User: The target is a bacterial translation initiation factor, or possibly one domain of it, and the binder is an antibody Fv.

Target sequence: MVLQYERSGRGGKEVTILKGQWLESQEMRYREALLKEMKKALGTGGACEERTVVLQGDRRETAKAWLIKQGFTTN

Starting heavy and light chains: VH: QVQLVQSGAEVKKPGASVKVSCKASGYTVTNLLINWVRQAPGQGLEWIGWINPKNGVTKYNEKFKGRVTMTRDTSISTAYMELSRLRSDDTAVYYCATGGPKSDYGMAYWGQGTLVTVSS VL: DIQMTQSPSSLSASVGDRVTITCKASQNIIEELAWFQQKPGKAPKALIYSTTKLLSGVPSRFSGSGSGTDFTLTISSLQPEDFATYYCQQTVSSPYTFGQGTKLEIK

Folding the sequences together gives this model.
Amino acid sequence: MVLQYERSGRGGKEVTILKGQWLESQEMRYREALLKEMKKALGTGGACEERTVVLQGDRRETAKAWLIKQGFTTN
Amino acid sequence: QVQLVQSGAEVKKPGASVKVSCKASGYTVTNLLINWVRQAPGQGLEWIGWINPKNGVTKYNEKFKGRVTMTRDTSISTAYMELSRLRSDDTAVYYCATGGPKSDYGMAYWGQGTLVTVSS
Amino acid sequence: DIQMTQSPSSLSASVGDRVTITCKASQNIIEELAWFQQKPGKAPKALIYSTTKLLSGVPSRFSGSGSGTDFTLTISSLQPEDFATYYCQQTVSSPYTFGQGTKLEIK
């Protein structure tokens, strides 16, 4: 999993983008299920965009920790 | 630990097609993202594409679009890469590679390579 | 496409030397850069992913650094078995392009 912080180009809102080859190769329902689990685990909002998962705020550290517990590799 | 074993060397004429196999062991192939990379003699590495064997989703380097097809047979834990309308500059060693399950780094484990020679 | 340019194309060094190889991306690739070692007649061996993360079994004399567009592979004390060609690869955007390679020769 690749996590990228982004602020510019979103009206000043901070987001954390989950992307990567393995995530891109999954079906949309997989990304939607992952988003649902992460929203619950991290207490944040988000959306699926263009074969990515987008979380509200700067969630890089907490999201990486959760993903590693699920058996993913991260940046 | 994933092991990838590829099919043997091939000699082809221009205009033919070649299909290279990559058999995975140590994991069920459906849990892996399989990349294909080639290397012409004395040259560098070139990414061709990947396949997700669970669902058949592929992504190809645009350079090969229209000539490459990646498939799989999950019953024998095997991925395939077929390259059509071969030319002499397709002569290369073709590798499959994977990062293992749930990995976005897709090239930690490599097959031994398959030499494809295209000559008239 | 993101172009990956390695420097130098080749170098000679002695056992025990500190060696650096650089890789420059034509666009920001965050930290999604991998390094590979390839010996003649063999498949590439992955050394590093995400700029700094060593693969299991890779000796600690190998390290990576950089971010954005400029990246470095360092071998802190060159060993005889490090004679090889080294490649970088960006892993952020398809096509996942490689650098042209750096051939490391032992003096």

Where does the antibody sit?

Model: Numbering each chain sequentially, the heavy chain covers the target's helical Gln21, Trp22, Glu24 and Ser25 and reaches the stretch from Gln70 onward. The light chain meets the target's strand residues Val2 and Gln4 and its last residue, Asn75. All structures and effects on binding here are a prediction model's estimates, not measurements.

User: Light-chain Glu31 hydrogen-bonds to and rests against the target's Asn75. What does Glu31 to Ile do?

Model: Predicted affinity falls sharply. The mutant has no reliable pose, so its contacts are unknown. Isoleucine cannot supply the side-chain hydrogen bond, which may be the cause. The starting antibody remains the working design.

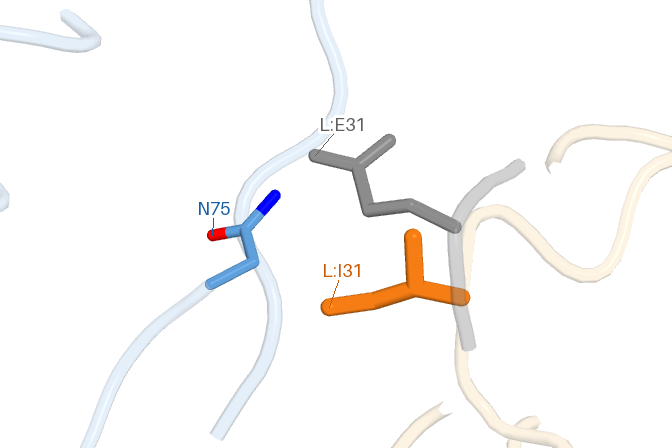
Light-chain Glu31 to Ile near target Asn75, with the old side chain gray, the new one orange and target residues blue. Dashes in these pictures mark polar contacts in a single prediction; the text follows the consensus of the predictions, so the two can differ.

User: Heavy-chain Leu33 lies against the target's Gln21 and Trp22. How about Leu33 to Val?

Model: It ranks better and becomes the working design. Valine keeps both contacts, while heavy-chain Asn35 gains a hydrogen bond to Gln21, heavy-chain Trp50 reaches Gln21, and light-chain Glu32 meets Asn75. Heavy-chain Asn52 loses its bond to the Ser25 backbone. The shorter side chain probably lets Gln21 settle among the neighboring residues.

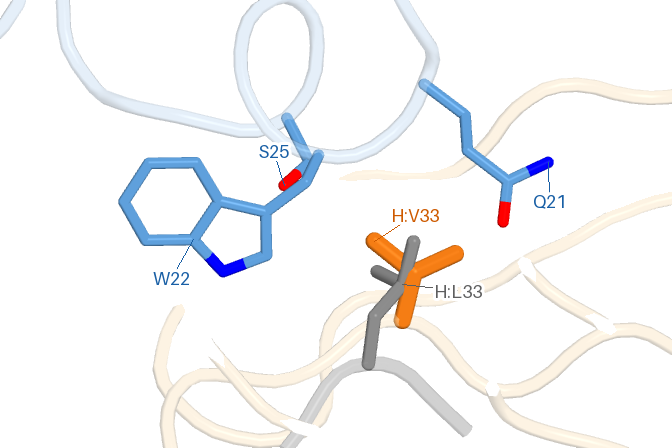
Heavy-chain Leu33 to Val, with target Gln21, Trp22 and Ser25.

User: Next are heavy-chain Val33 to Phe and Val57 to Ile. Val33 touches the target's Gln21 and Trp22, and Val57 its Ser25.

Model: The predicted effect is strongly negative. Phe33 keeps the same partners and Ile57 adds Glu27, but light-chain Glu31 and Glu32 stop packing against Asn75, and heavy-chain Lys59 nears the like-charged Arg51. A bulky ring may crowd the spot where valine outdoes leucine, though the pairing leaves that uncertain.

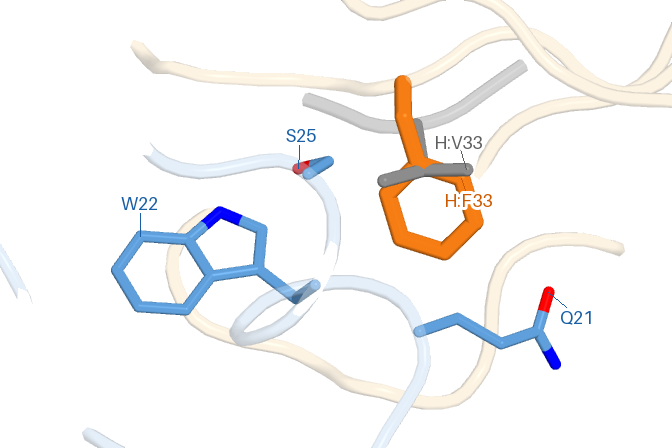
Heavy-chain Val33 to Phe, with target Gln21, Trp22 and Ser25.

User: Heavy-chain Asn52 sits against the target's Ser25 and hydrogen-bonds to it. What about Asn52 to Leu?

Model: That ranks far lower. Leucine still touches Ser25 but makes no hydrogen bond, and light-chain Glu31 loses its packing against Asn75. Since the side chains are similar in size, the polar amide is probably what suits this serine.

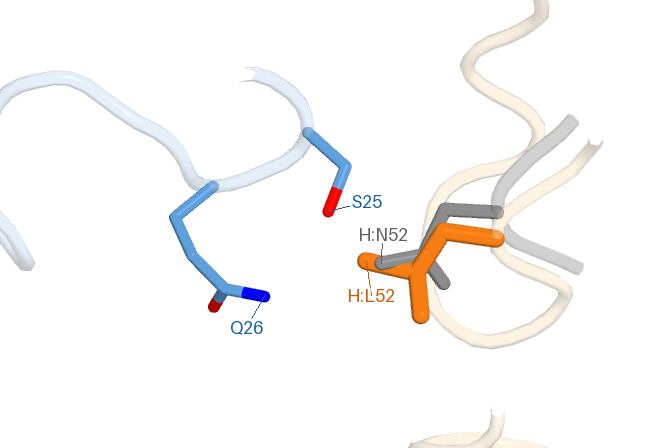
Heavy-chain Asn52 to Leu, with target Ser25 and Gln26.

User: Heavy-chain Asn55 bonds to the target's Ser25 backbone. Light-chain Glu31, besides holding Asn75, forms a salt bridge with the target's Lys64 in the working design. What follows from Asn55 to Ser with Glu31 to Asp?

Model: The pair is predicted to be highly deleterious, and no dependable pose emerges. Both mutations keep polarity but shorten the side chain, so either might leave a partner out of reach.

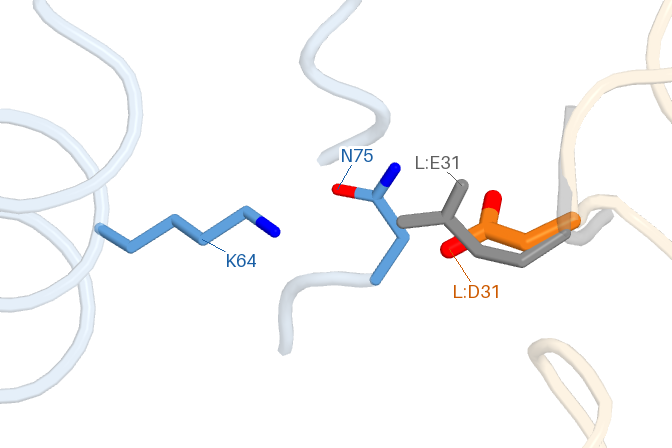
Light-chain Glu31 to Asp, with the mutant laid onto the earlier design's pose and target Lys64 and Asn75 drawn.

User: Heavy-chain Lys102 lies along the target's Trp22, Gly71 and Phe72, bonds to the Gln70 backbone and pairs backbone to backbone with Thr73. What happens with Lys102 to Gly?

Model: It is predicted to be neutral, and the working design stands. Glycine only grazes Thr73. The contacts don't explain why so much can go at no apparent cost.

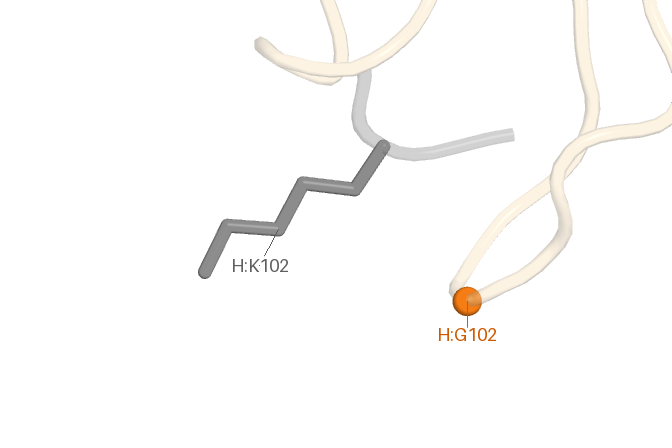
Heavy-chain Lys102 to Gly, with the old binder laid onto the new pose and no target residue near enough to draw.

User: Now take heavy-chain Val57 to Ile with light-chain Glu32 to Ala. Val57 touches the target's Ser25, while Glu32 touches Val2 and Asn75 and hydrogen-bonds to the latter.

Model: The ranking hardly moves, so neither is kept. Ile57 adds Glu27 and heavy-chain Asn52 regains the Ser25 backbone, while Ala32 has no lasting contact and light-chain Glu31 stops packing against Asn75. Gains and losses may cancel. Ile57 being tolerated here casts more suspicion on Phe33 in the earlier pair.

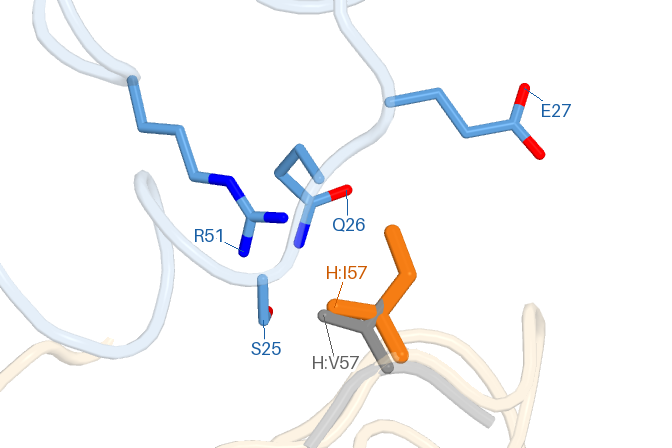
Heavy-chain Val57 to Ile, with target Ser25, Gln26, Glu27 and Arg51.

User: What about heavy-chain Asn52 to His and Ser103 to Gly? Asn52 bonds to the target's Ser25, and Ser103 just brushes Trp22 and Thr73.

Model: Predicted affinity falls steeply, and the mutant cannot be placed with confidence. Histidine may be too large for the amide's place, which would fit the leucine result, but glycine could also loosen the CDR-H3 loop.

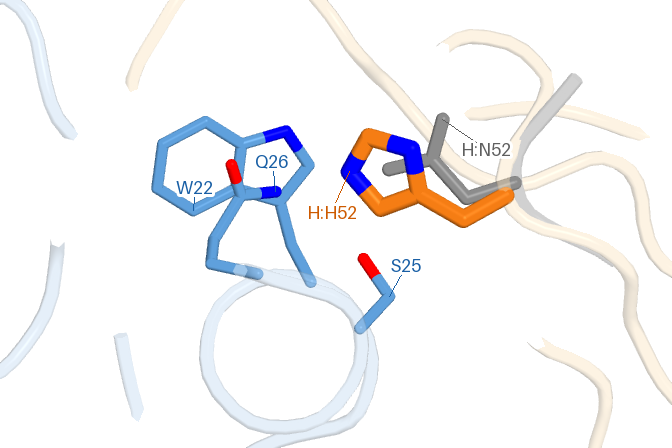
Heavy-chain Asn52 to His, with the mutant laid onto the earlier design's pose and target Trp22, Ser25 and Gln26 drawn.

User: Heavy-chain Leu32 makes only glancing contact with the target's Trp22. How does Leu32 to Gln fare?

Model: It ranks about the same and is not adopted. Glutamine is equally peripheral, which probably explains the indifference. Heavy-chain Lys102 lets go of Gln70 and Phe72, again with no evident penalty.

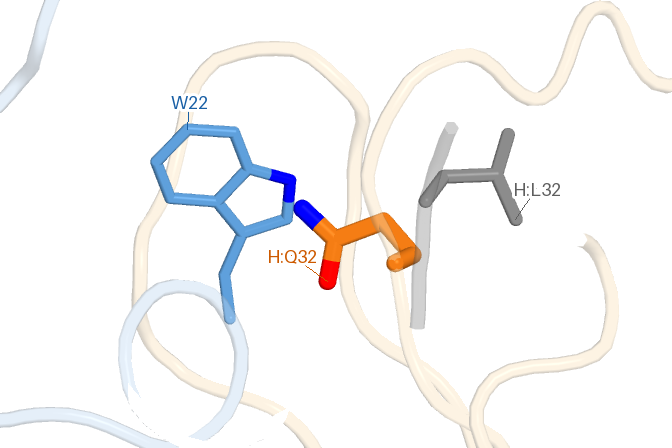
Heavy-chain Leu32 to Gln, with target Trp22.

User: Heavy-chain Asp104 rests on the target's Met1, and heavy-chain Gly106 scarcely reaches Gln21. What do Asp104 to Asn and Gly106 to Ile do?

Model: Predicted affinity rises, and both join the working design. Asn104 keeps Met1, adds Thr74 and hydrogen-bonds to Thr73 through backbone and side chain. Ile106 packs against Gln21. Heavy-chain Asn52 recovers the Ser25 backbone, while heavy-chain Lys59 loses its salt bridge to Glu24. An amide can donate hydrogen bonds where a carboxylate cannot, and isoleucine fills space glycine leaves open, so either or both may be responsible.

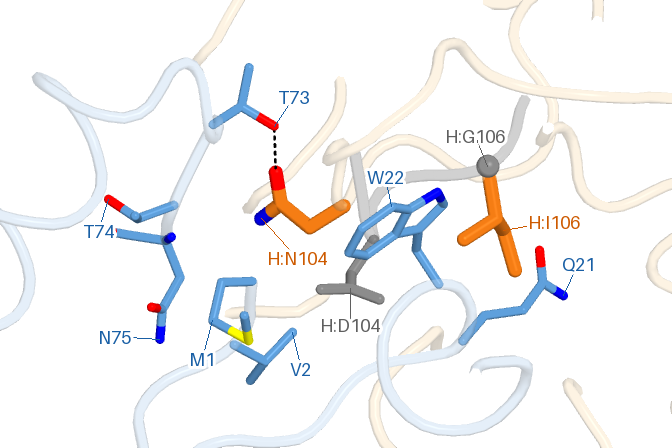
Heavy-chain Asp104 to Asn and Gly106 to Ile, with target Met1, Val2, Gln21, Trp22, Thr73, Thr74 and Asn75.

User: Consider heavy-chain Lys102 to Gln and Asn104 to Ser, plus light-chain Ile30 to Met. On the target, Lys102 covers Trp22 and Gln70 through Thr73, Asn104 holds Met1, Thr73 and Thr74, and Ile30 touches Gln4.

Model: This mutant ranks much worse. Gln102 only skims Gly71 and Thr73. Ser104 keeps Thr74 and the backbone bond to Thr73 but loses Met1 and the side-chain bond. Met30 still touches Gln4, while light-chain Tyr96 leaves Gln21. Since glycine is tolerated at 102, the shorter residue at 104 is a plausible cause, though it is not isolated.

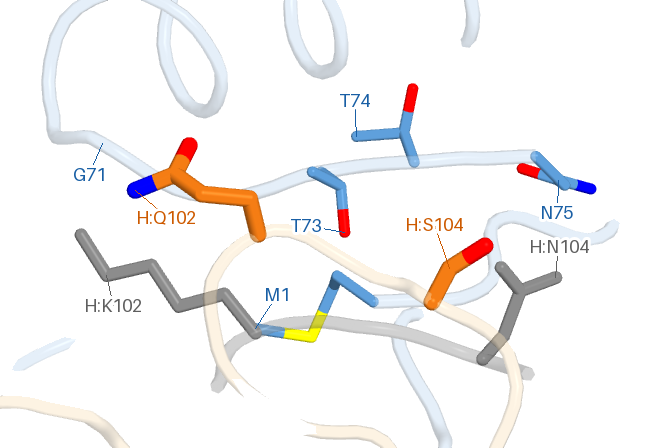
Heavy-chain Lys102 to Gln and Asn104 to Ser, with the old binder laid onto the new pose and target Met1, Gly71, Thr73, Thr74 and Asn75 drawn.

User: Light-chain Tyr96 leans on the target's Gln21. What is the effect of Tyr96 to Gln?

Model: The predicted effect is negative, and large. Glutamine hardly reaches Gln21, heavy-chain Asn104 loses its bonds to Thr73, and heavy-chain Asn52 loses the Ser25 backbone, although the Lys59 salt bridge to Glu24 returns. Such scattered changes suggest the ring helps position the loops where the antibody's chains meet.

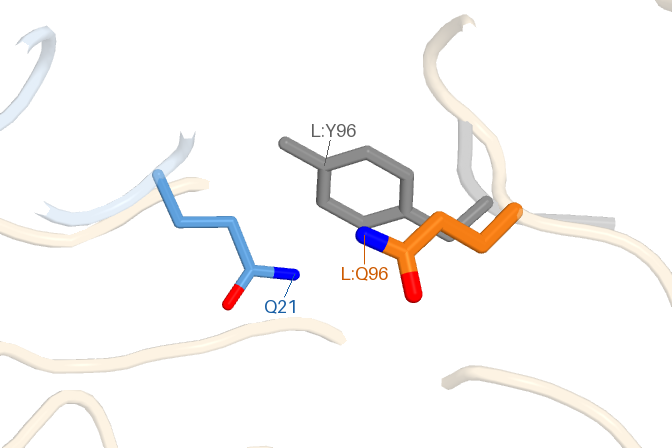
Light-chain Tyr96 to Gln, with target Gln21.

User: What about heavy-chain Ser103 to Ala and Asn104 to Leu, with light-chain Glu31 to Ser? Ser103 brushes the target's Met1, Trp22 and Thr73, Asn104 bonds to Thr73, and Glu31 bonds to Asn75.

Model: It ranks lower. Ala103 grazes Trp22, Leu104 spreads over Val2, Thr73, Thr74 and Asn75 without hydrogen bonds, and Ser31 barely meets Asn75. Added packing apparently cannot replace the polar bonds along the target's tail, though the mutations' shares are unknown.

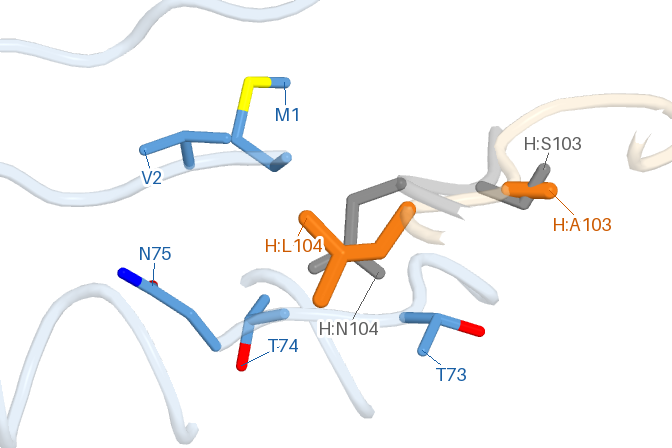
Heavy-chain Asn104 to Leu and Ser103 to Ala, with target Met1, Val2, Thr73, Thr74 and Asn75.

User: Heavy-chain Val57 touches the target's Ser25, and Ser103 has those same faint contacts. How do Val57 to Leu and Ser103 to Glu compare?

Model: Predicted affinity is essentially unchanged, so neither carries forward. Leu57 only skims Ser25, Gln26 and Arg51. Glu103 gains a hydrogen bond to Thr73 as Asn104 loses its side-chain bond there, perhaps an even trade.

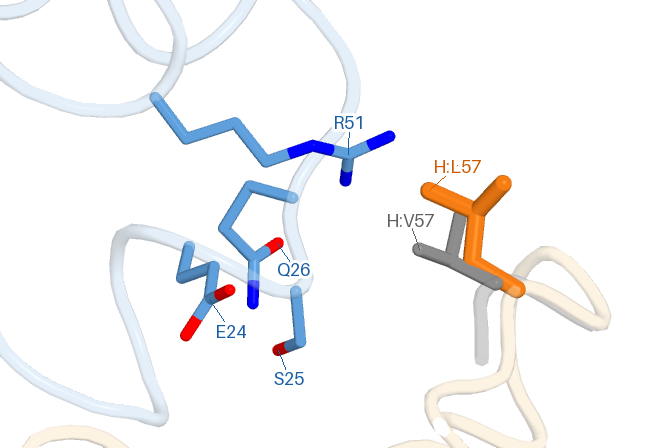
Heavy-chain Val57 to Leu, with target Glu24, Ser25, Gln26 and Arg51.

User: Heavy-chain Tyr105 lies against the target's Thr73, and light-chain Ile30 against Gln4. What of Tyr105 to Trp with Ile30 to Leu?

Model: Together they are predicted to be neutral, leaving the working design as it is. Trp105 has only a light touch on Thr73, and Leu30 keeps Gln4. Both preserve the side chain's character, which may be enough here.

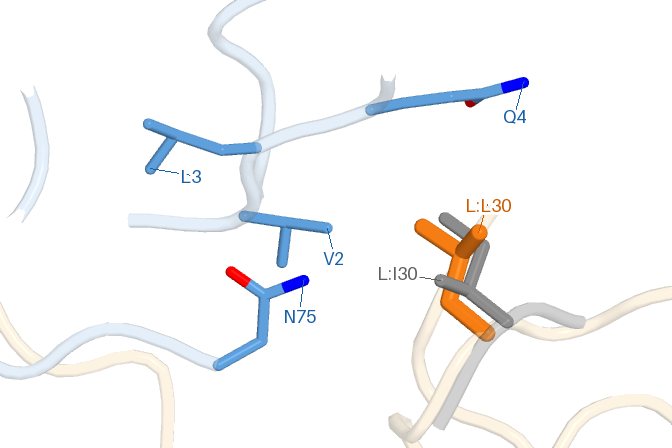
Light-chain Ile30 to Leu, with target Val2, Leu3, Gln4 and Asn75.

User: Take heavy-chain Val57 to Lys and Ile106 to Leu, with light-chain Val92 to Tyr. Val57 touches the target's Ser25, Ile106 its Gln21, and Val92 just grazes Lys19.

Model: The combination is predicted to be beneficial and becomes the working design. Lys57 keeps Ser25 and bonds to the Glu24 backbone, Leu106 stays on Gln21, and Tyr92 packs against and hydrogen-bonds to Gln4. Heavy-chain Lys59 regains its salt bridge to Glu24. Longer side chains with polar tips may be reaching new partners, though no single mutation can be credited. The gain comes despite Lys57 nearing Arg31 and Lys59 nearing Arg51. Light-chain Tyr96 also stops packing against Gln21, so its value may lie more in supporting the loops.

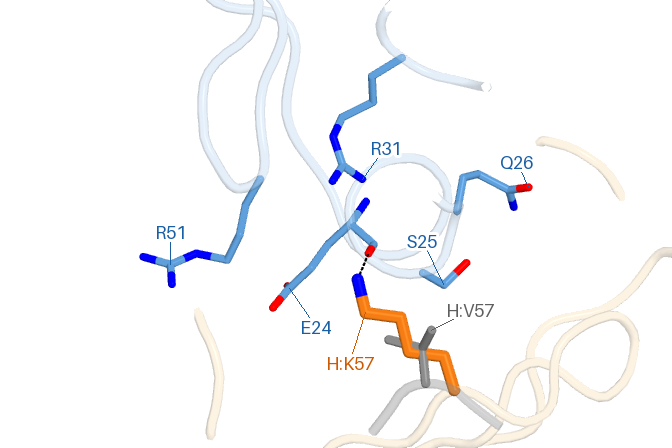
Heavy-chain Val57 to Lys, with target Glu24, Ser25, Gln26, Arg31 and Arg51.

User: Heavy-chain Lys102 still contacts the target's Trp22 and Gln70 through Thr73. What does Lys102 to Tyr do?

Model: It ranks level with the working design, so lysine stays. Tyrosine keeps Trp22, Phe72 and the backbone pairing with Thr73 but loses Gln70 and Gly71. As with glycine, the positive charge seems dispensable.

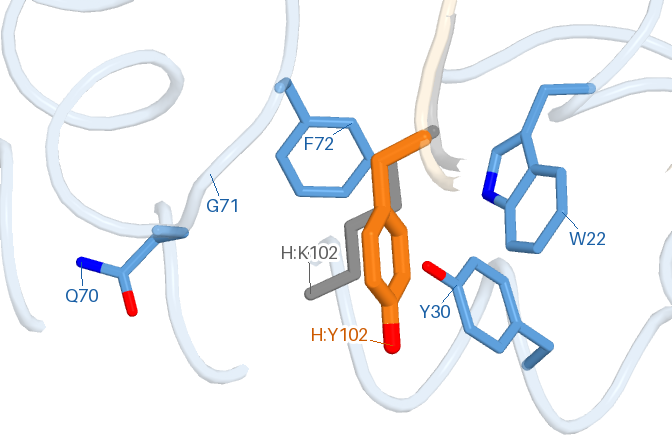
Heavy-chain Lys102 to Tyr, with target Trp22, Tyr30, Gln70, Gly71 and Phe72.

User: Which design is best overall?

Model: It carries heavy-chain Leu33 to Val, Val57 to Lys, Asp104 to Asn and Gly106 to Leu, plus light-chain Val92 to Tyr. It ranks far above the start, with a confidently predicted interface.

Final sequences: VH: QVQLVQSGAEVKKPGASVKVSCKASGYTVTNLVINWVRQAPGQGLEWIGWINPKNGKTKYNEKFKGRVTMTRDTSISTAYMELSRLRSDDTAVYYCATGGPKSNYLMAYWGQGTLVTVSS VL: DIQMTQSPSSLSASVGDRVTITCKASQNIIEELAWFQQKPGKAPKALIYSTTKLLSGVPSRFSGSGSGTDFTLTISSLQPEDFATYYCQQTYSSPYTFGQGTKLEIK

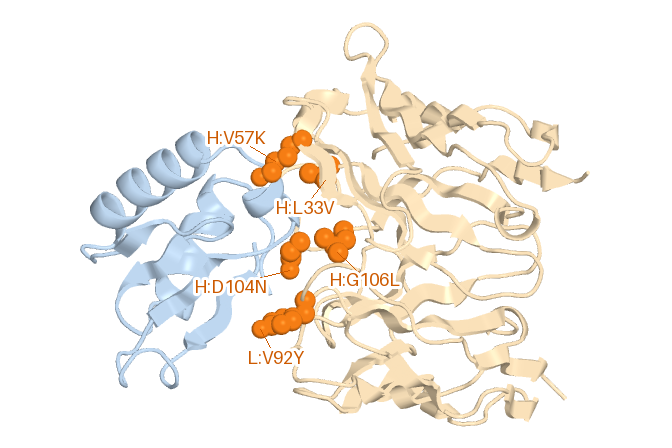
The whole final complex, with the target pale blue, the binder pale orange and side chains that differ from the start as orange spheres.

User: So what does this target want from a binder?

Model: Around the target's Gln21 and Trp22, the predictions favor a small hydrophobic residue at heavy-chain 33, with Asn35 and Trp50 alongside, and the aromatic Tyr96 in the light chain. At Glu24 and Ser25 they favor heavy-chain Asn52 and probably Asn55. Along Thr73 to Asn75 they lean toward polar side chains of sufficient reach, heavy-chain Asn104 and light-chain Glu31.

The support for Asn104, an aliphatic residue at heavy-chain 106, Lys at heavy-chain 57 and light-chain Tyr92 beside Gln4 comes only from combined mutations. Heavy-chain 32 and 102 appear permissive.

The predictions argue against swapping hydrogen-bonding residues for hydrophobic ones at heavy-chain 52 or light-chain 31, and against replacing Tyr96 with glutamine. Less certainly, they disfavor a bulky ring at heavy-chain 33 and shortening the side chains that reach Ser25, Thr73 and Asn75.